Shaping an antibody against YerC/YecD

The target is YerC/YecD, a bacterial TrpR-like protein, or possibly one domain of it.

Target sequence: MESYSSKLRSAEADALFDAILSLRSREECYRFFEDICTIAELKSIAQRWDVACKLDDGVTYQEIAQQLSASTATISRVNRCLSYGAGGYRLLLDRKRENEEGR

The binder is an antibody Fv, with heavy (HC) and light (LC) variable domains, each numbered sequentially.

Starting design: VH: QVQLVQSGPEVKKPGASVKVSCKASGYTFTRYAISWVRQAPGQGLEWLGWIYAKNGITNYAQKFQGRVTMTTDTSTSTASMELRSLRSDDTAVYYCARDIGAVIPDTGRIAGSYFAPWGQGTLVTVSS VL: DIQMTQSPVSLSASVGDRVTITCRASQSIGLNLNWYQQKPGRAPKLLIYYASLLATGGPSRFSGRGSETEFSLTISSLQPEDFATYYCQQSYSEPWTFGQGTKLEIK

The site spans the target's N-terminus, the stretch from Leu55 to Glu63, and much of the chain from Asn79 onward. Nothing here has been made or tested; all structures and binding effects are predictions.

Tighter or looser predicted binding after changing HC glycine 101 to leucine, HC isoleucine 104 to leucine and LC serine 52 to phenylalanine?

Result: Much looser. Originally, the Gly101 backbone hydrogen-bonds to target Arg97, Ile104 rests against Leu55 and Asn79, and Ser52 meets Ser3. The variant cannot be placed reliably, so crowding by the larger side chains is only a guess.

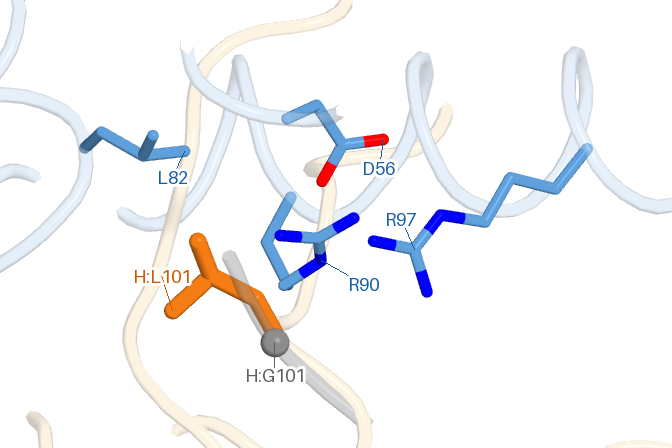
HC glycine 101 to leucine on the earlier pose, with the old side chain gray, the new orange, and target Asp56, Leu82, Arg90 and Arg97 blue. These views use one predicted model apiece and draw its polar contacts as dashes; the text goes by what most predictions agree on, which may be fewer bonds.

Does changing HC arginine 31 to glutamine and HC tyrosine 32 to glutamate improve the modelled fit?

Result: No, predicted binding worsens sharply. Arg31 forms salt bridges with target Asp57, Glu100 and Glu101, while Tyr32 lies against Arg97. The new pose is uncertain, but removing a positive charge and adding a negative one plausibly suits this acidic patch poorly.

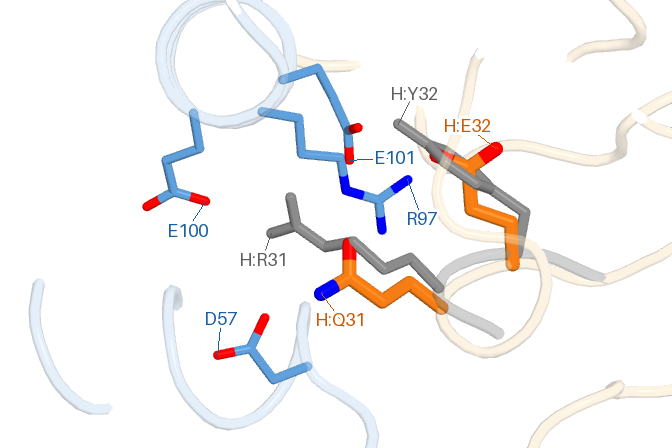
HC arginine 31 to glutamine and tyrosine 32 to glutamate on the earlier pose, near target Asp57, Arg97, Glu100 and Glu101.

Is changing HC isoleucine 100 to tyrosine and LC tyrosine 49 to arginine predicted to strengthen or weaken binding?

Result: Predicted to strengthen it. Both old residues only graze the target. Tyr100, in HC CDR3, now lies against target Asp94 and Arg97 and hydrogen-bonds to Arg97 through its backbone, while framework residue Arg49 forms a salt bridge with Asp94. Both changes enter the running best.

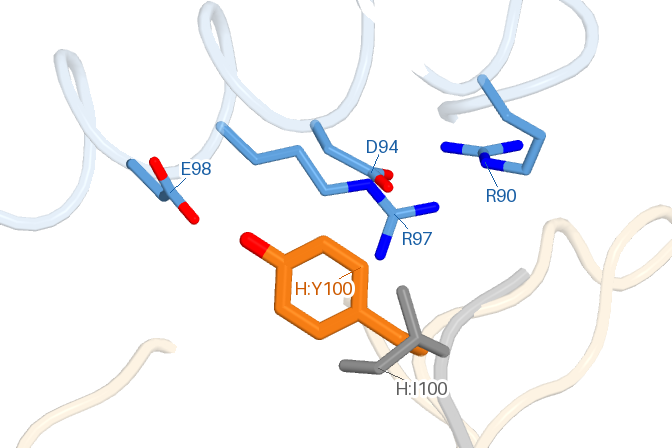
HC isoleucine 100 to tyrosine, near target Arg90, Asp94, Arg97 and Glu98.

Tighter or looser in the model after changing HC threonine 28 to leucine and HC glycine 101 to isoleucine?

Result: Looser. Leu28 only brushes target Glu101, like the threonine, and Ile101 loses glycine's faint contact with Arg97. HC Lys54, Ile104 and Pro105 also lose contacts, suggesting that a branched side chain at 101 may shift the loop.

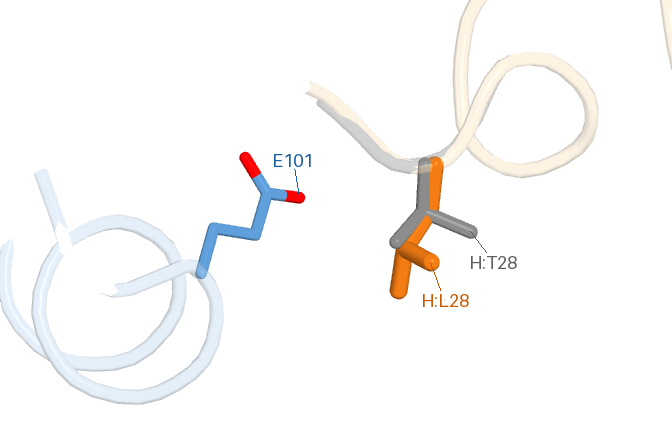
HC threonine 28 to leucine, beside target Glu101.

Does the modelled interface improve with HC tyrosine 114 to histidine, HC alanine 116 to aspartate and LC threonine 56 to tyrosine?

Result: Yes, predicted binding improves. Tyr56 trades threonine's hydrogen bond to target Glu98 for packing against Glu98 and Arg103. His114 gives up a hydrogen bond to Asp94, and Asp116 just reaches Arg103. The ring's broad surface may explain the gain, though it is not tested alone. All three changes carry forward.

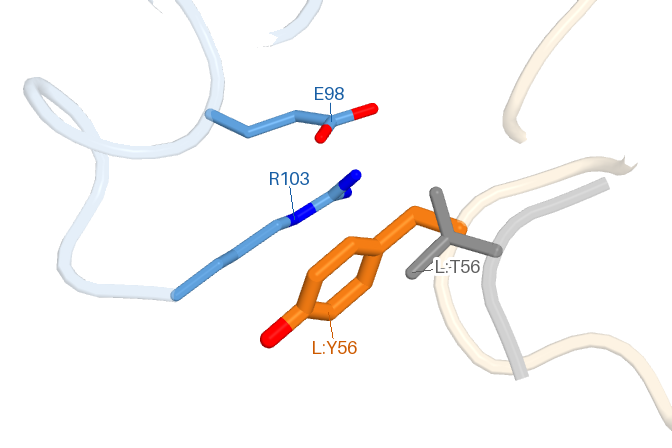
LC threonine 56 to tyrosine, beside target Glu98 and Arg103.

Should HC alanine 102 to glutamate, with LC serine 52 to asparagine, strengthen or weaken predicted binding?

Result: It weakens greatly, and no dependable pose emerges. Ala102 sits against target Asp56, where a glutamate would probably meet charge repulsion. Ser52's contact with Ser3 may also suffer.

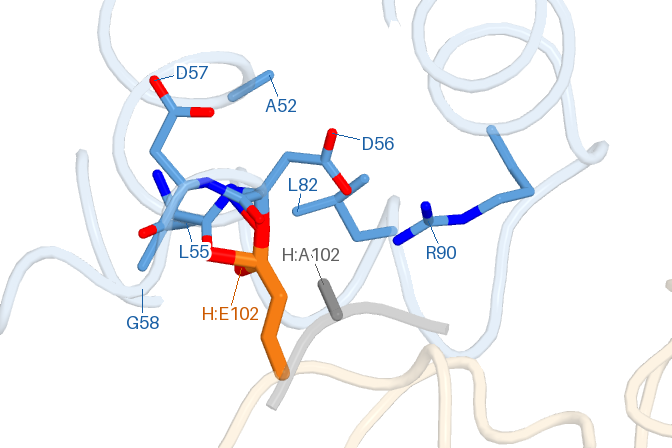
HC alanine 102 to glutamate, near target Leu55, Asp56 and Asp57.

Tighter or looser predicted binding after changing HC arginine 98 to glycine, HC aspartate 106 to glutamate and HC glycine 112 to alanine?

Result: Much looser. Glu106 keeps aspartate's contacts with target Thr60 and Tyr61, and Ala112 gains packing on Arg90. Gly98, however, loses the salt bridge to Glu101, and nearby HC Tyr100 stops packing against Asp94 and Arg97. The arginine may both pair with the target and support the loop.

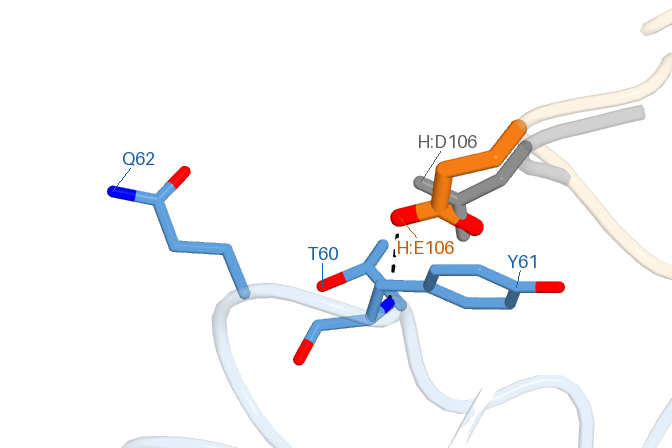
HC aspartate 106 to glutamate, beside target Thr60, Tyr61 and Gln62.

Does the computed fit improve with HC tyrosine 100 to glutamine, HC glycine 112 to leucine and LC arginine 49 to leucine?

Result: No, predicted binding is far worse, with no trustworthy pose. The changes remove the ring and the positive charge beside target Asp94, and add bulk near Leu82 and Arg90. Any of these could contribute.

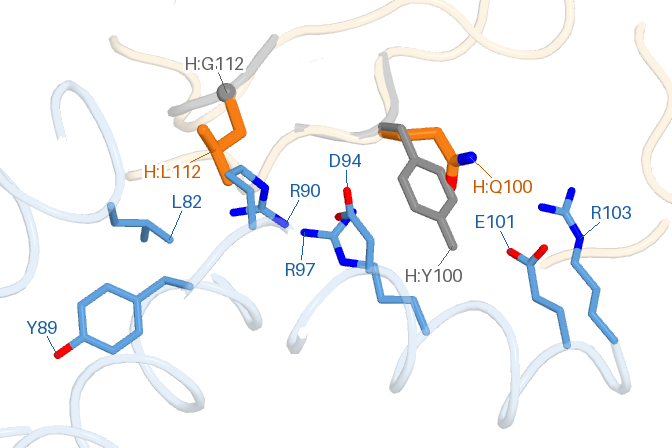
HC tyrosine 100 to glutamine and glycine 112 to leucine on the earlier pose, near target Leu82, Arg90, Asp94 and Arg97.

Is binding predicted to strengthen or weaken with LC arginine 49 to tyrosine, LC leucine 53 to isoleucine and LC tyrosine 92 to phenylalanine?

Result: Neither; predicted binding stays about the same. Tyr49 replaces the salt bridge to target Asp94 with a hydrogen bond, Ile53 still meets Leu91, and Phe92 still meets Tyr84. Each seems an adequate substitute, but the running best stands.

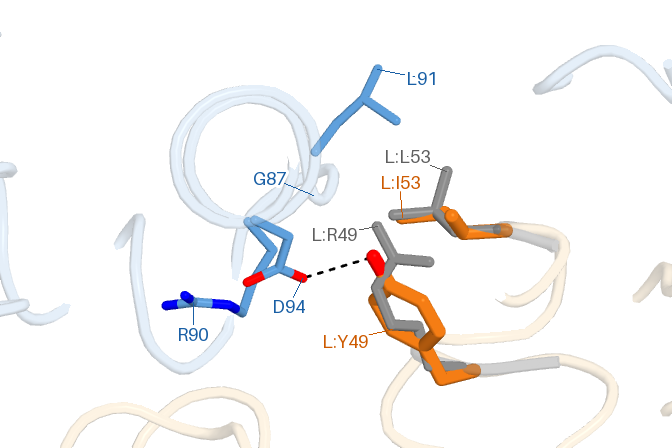
LC arginine 49 to tyrosine and leucine 53 to isoleucine, near target Arg90, Leu91 and Asp94.

Tighter or looser in the model after changing LC tyrosine 50 to asparagine and LC serine 52 to arginine?

Result: Looser. Tyr50 covers target Gly85, Ala86, Gly87 and Arg90 and hydrogen-bonds to the Gly85 backbone. Glycines leave backbone exposed for a flat ring to lie on, and the smaller asparagine hardly reaches it. Arg52 moves from Ser3 to Glu2, apparently without compensating.

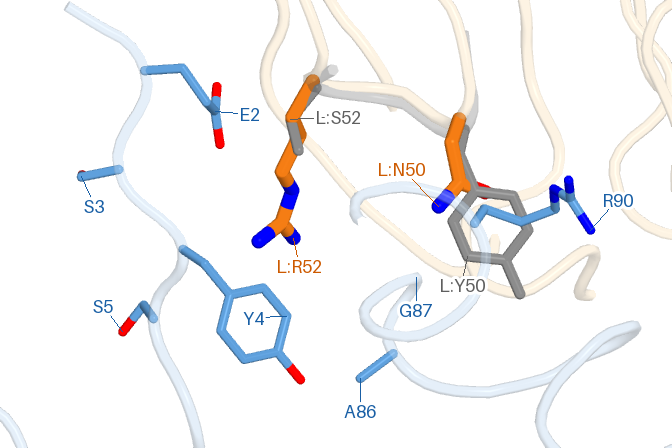
LC tyrosine 50 to asparagine and serine 52 to arginine, near target Glu2, Ser3, Ala86 and Gly87.

Does the modelled fit improve with HC tyrosine 100 to histidine, LC tyrosine 50 to serine and LC serine 52 to leucine?

Result: No, predicted binding drops steeply. His100 keeps the backbone hydrogen bond to target Arg97 but loses the packing, and Ser50 lets go of the Gly85 loop. Leu52 adds contact with Tyr4, seemingly too little to replace two tyrosines.

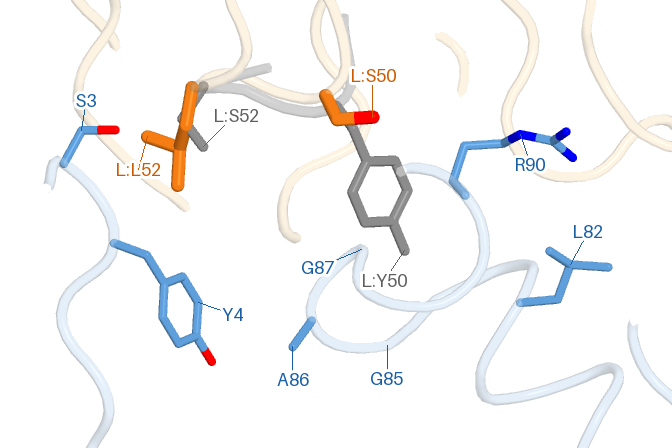
LC tyrosine 50 to serine and serine 52 to leucine, near target Ser3, Tyr4, Gly85 and Arg90.

Are HC tyrosine 32 to tryptophan and HC arginine 109 to tyrosine predicted to strengthen or weaken binding?

Result: Predicted to weaken it considerably. Trp32 still lies against target Arg97 but loses the hydrogen bond to Glu101, and Tyr109 drops arginine's light contact with Tyr84. HC Arg98 also loses its salt bridge to Glu101, so the larger ring may disturb this polar network.

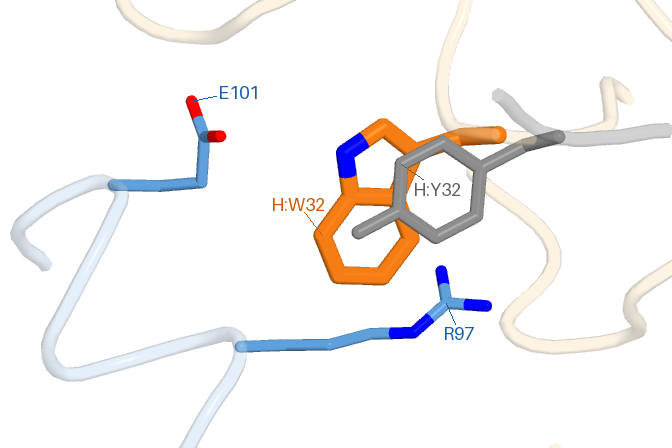
HC tyrosine 32 to tryptophan, beside target Arg97 and Glu101.

Tighter or looser predicted binding after changing HC tyrosine 100 to isoleucine, LC arginine 49 to tyrosine and LC leucine 53 to isoleucine?

Result: Looser. Tyr49 hydrogen-bonds to target Asp94 and Ile53 still meets Leu91, but Ile100 only skims Asp94 and Arg97. Both LC changes appeared in the earlier neutral variant, which points to the loss of Tyr100 as the likely cause.

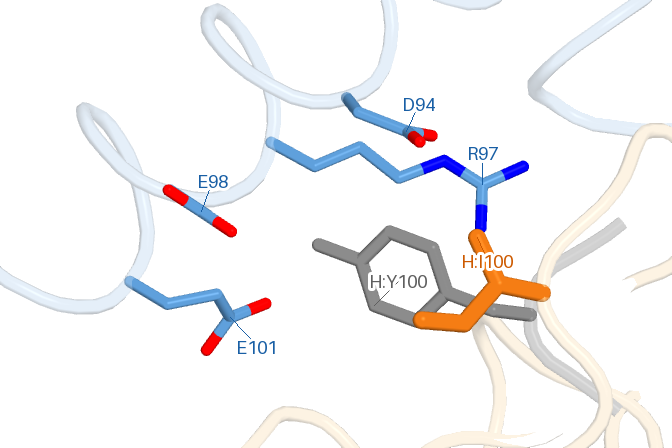
HC tyrosine 100 to isoleucine, near target Asp94, Arg97, Glu98 and Glu101.

Does the computed interface improve with HC tyrosine 52 to glutamate, HC isoleucine 104 to leucine and LC leucine 31 to isoleucine?

Result: No, predicted binding worsens greatly, and the pose is unresolved. Glu52 would bring negative charge near target Asp57. The other changes alter the branching of side chains that fit against Leu55 and Asn79, and against Tyr4 and Ala86, so the cause is unclear.

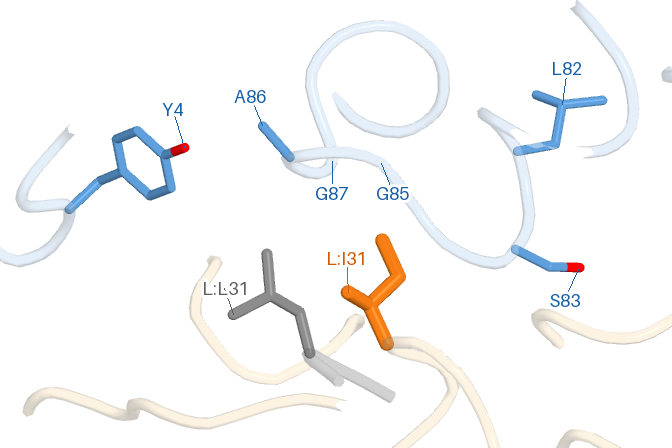
LC leucine 31 to isoleucine, near target Tyr4, Ser83 and Ala86.

Is binding predicted to strengthen or weaken with HC tyrosine 27 to asparagine, HC arginine 98 to tyrosine and LC arginine 49 to histidine?

Result: Predicted to weaken sharply, with no reliable pose. Tyr27 has little target contact, but the two arginines form salt bridges with target Glu101 and Asp94. Losing both is a plausible explanation.

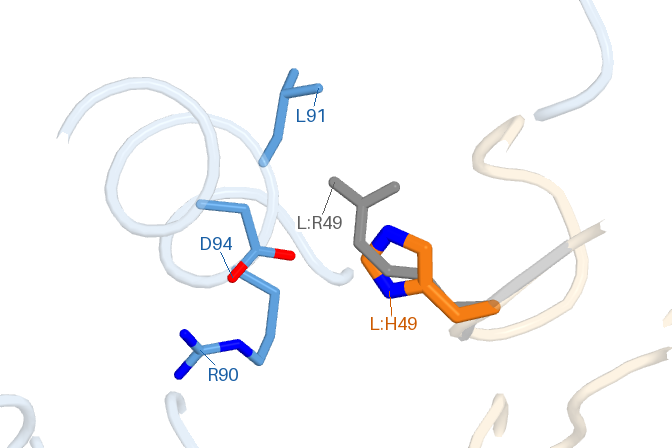
LC arginine 49 to histidine on the earlier pose, near target Arg90, Leu91 and Asp94.

Tighter or looser in the model after changing HC tyrosine 52 to tryptophan, HC asparagine 55 to arginine and LC leucine 53 to methionine?

Result: Tighter. Trp52 settles against target Gly58, which tyrosine only brushes. Arg55 reaches lightly toward Gly58, Thr60 and Glu63, where asparagine has no steady contact, and flexible Met53 adds Gly87 while keeping Leu91. These gains probably add up, and all three changes are kept.

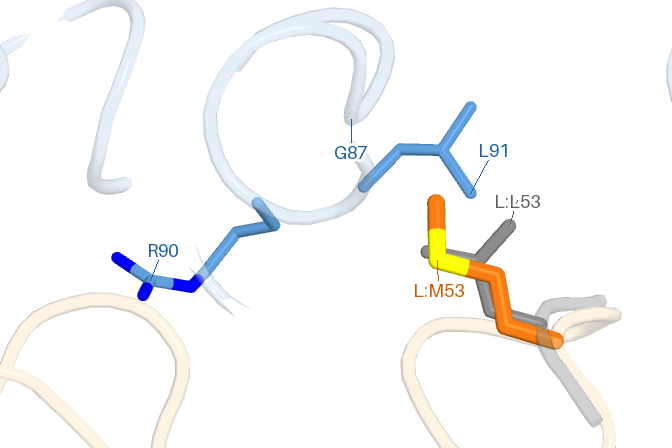
LC leucine 53 to methionine, near target Gly87, Arg90 and Leu91.

This is the best design overall, with a confidently modelled interface and far better predicted binding than the start.

Final design: VH: QVQLVQSGPEVKKPGASVKVSCKASGYTFTRYAISWVRQAPGQGLEWLGWIWAKRGITNYAQKFQGRVTMTTDTSTSTASMELRSLRSDDTAVYYCARDYGAVIPDTGRIAGSHFDPWGQGTLVTVSS VL: DIQMTQSPVSLSASVGDRVTITCRASQSIGLNLNWYQQKPGRAPKLLIRYASMLAYGGPSRFSGRGSETEFSLTISSLQPEDFATYYCQQSYSEPWTFGQGTKLEIK

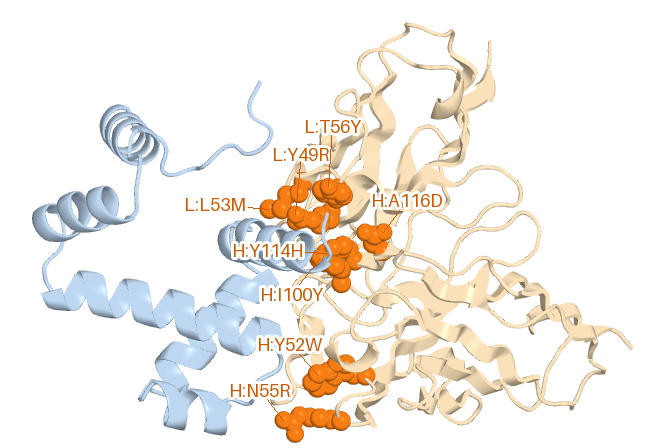
The final complex, with the target pale blue, the binder pale orange, and side chains that differ from the start as orange spheres.

So what does this target want? The predictions favor positive charge facing its acidic residues: HC Arg31 against Asp56, Asp57 and Glu100, and HC Arg98 against Glu101. Target Asp94 suits a partner at LC 49, either arginine or, apparently, tyrosine.

They also favor rings at HC Tyr100 and Tyr32 against target Arg97, and LC Tyr50 over the Gly85 loop. HC Trp52, LC Tyr56 and LC Met53 add packing, though each arrived with other changes. HC Ile104, Pro105 and Asp106 hold the region from target Leu55 to Tyr61, while LC Leu31 covers Tyr4 and Ala86.

The predictions argue against acidic side chains near target Asp56 and Asp57, smaller replacements for HC Tyr100 or LC Tyr50, and added bulk at HC Gly101 or LC Ser52. Because every variant combines changes, these are patterns across variants, with no single change proven responsible.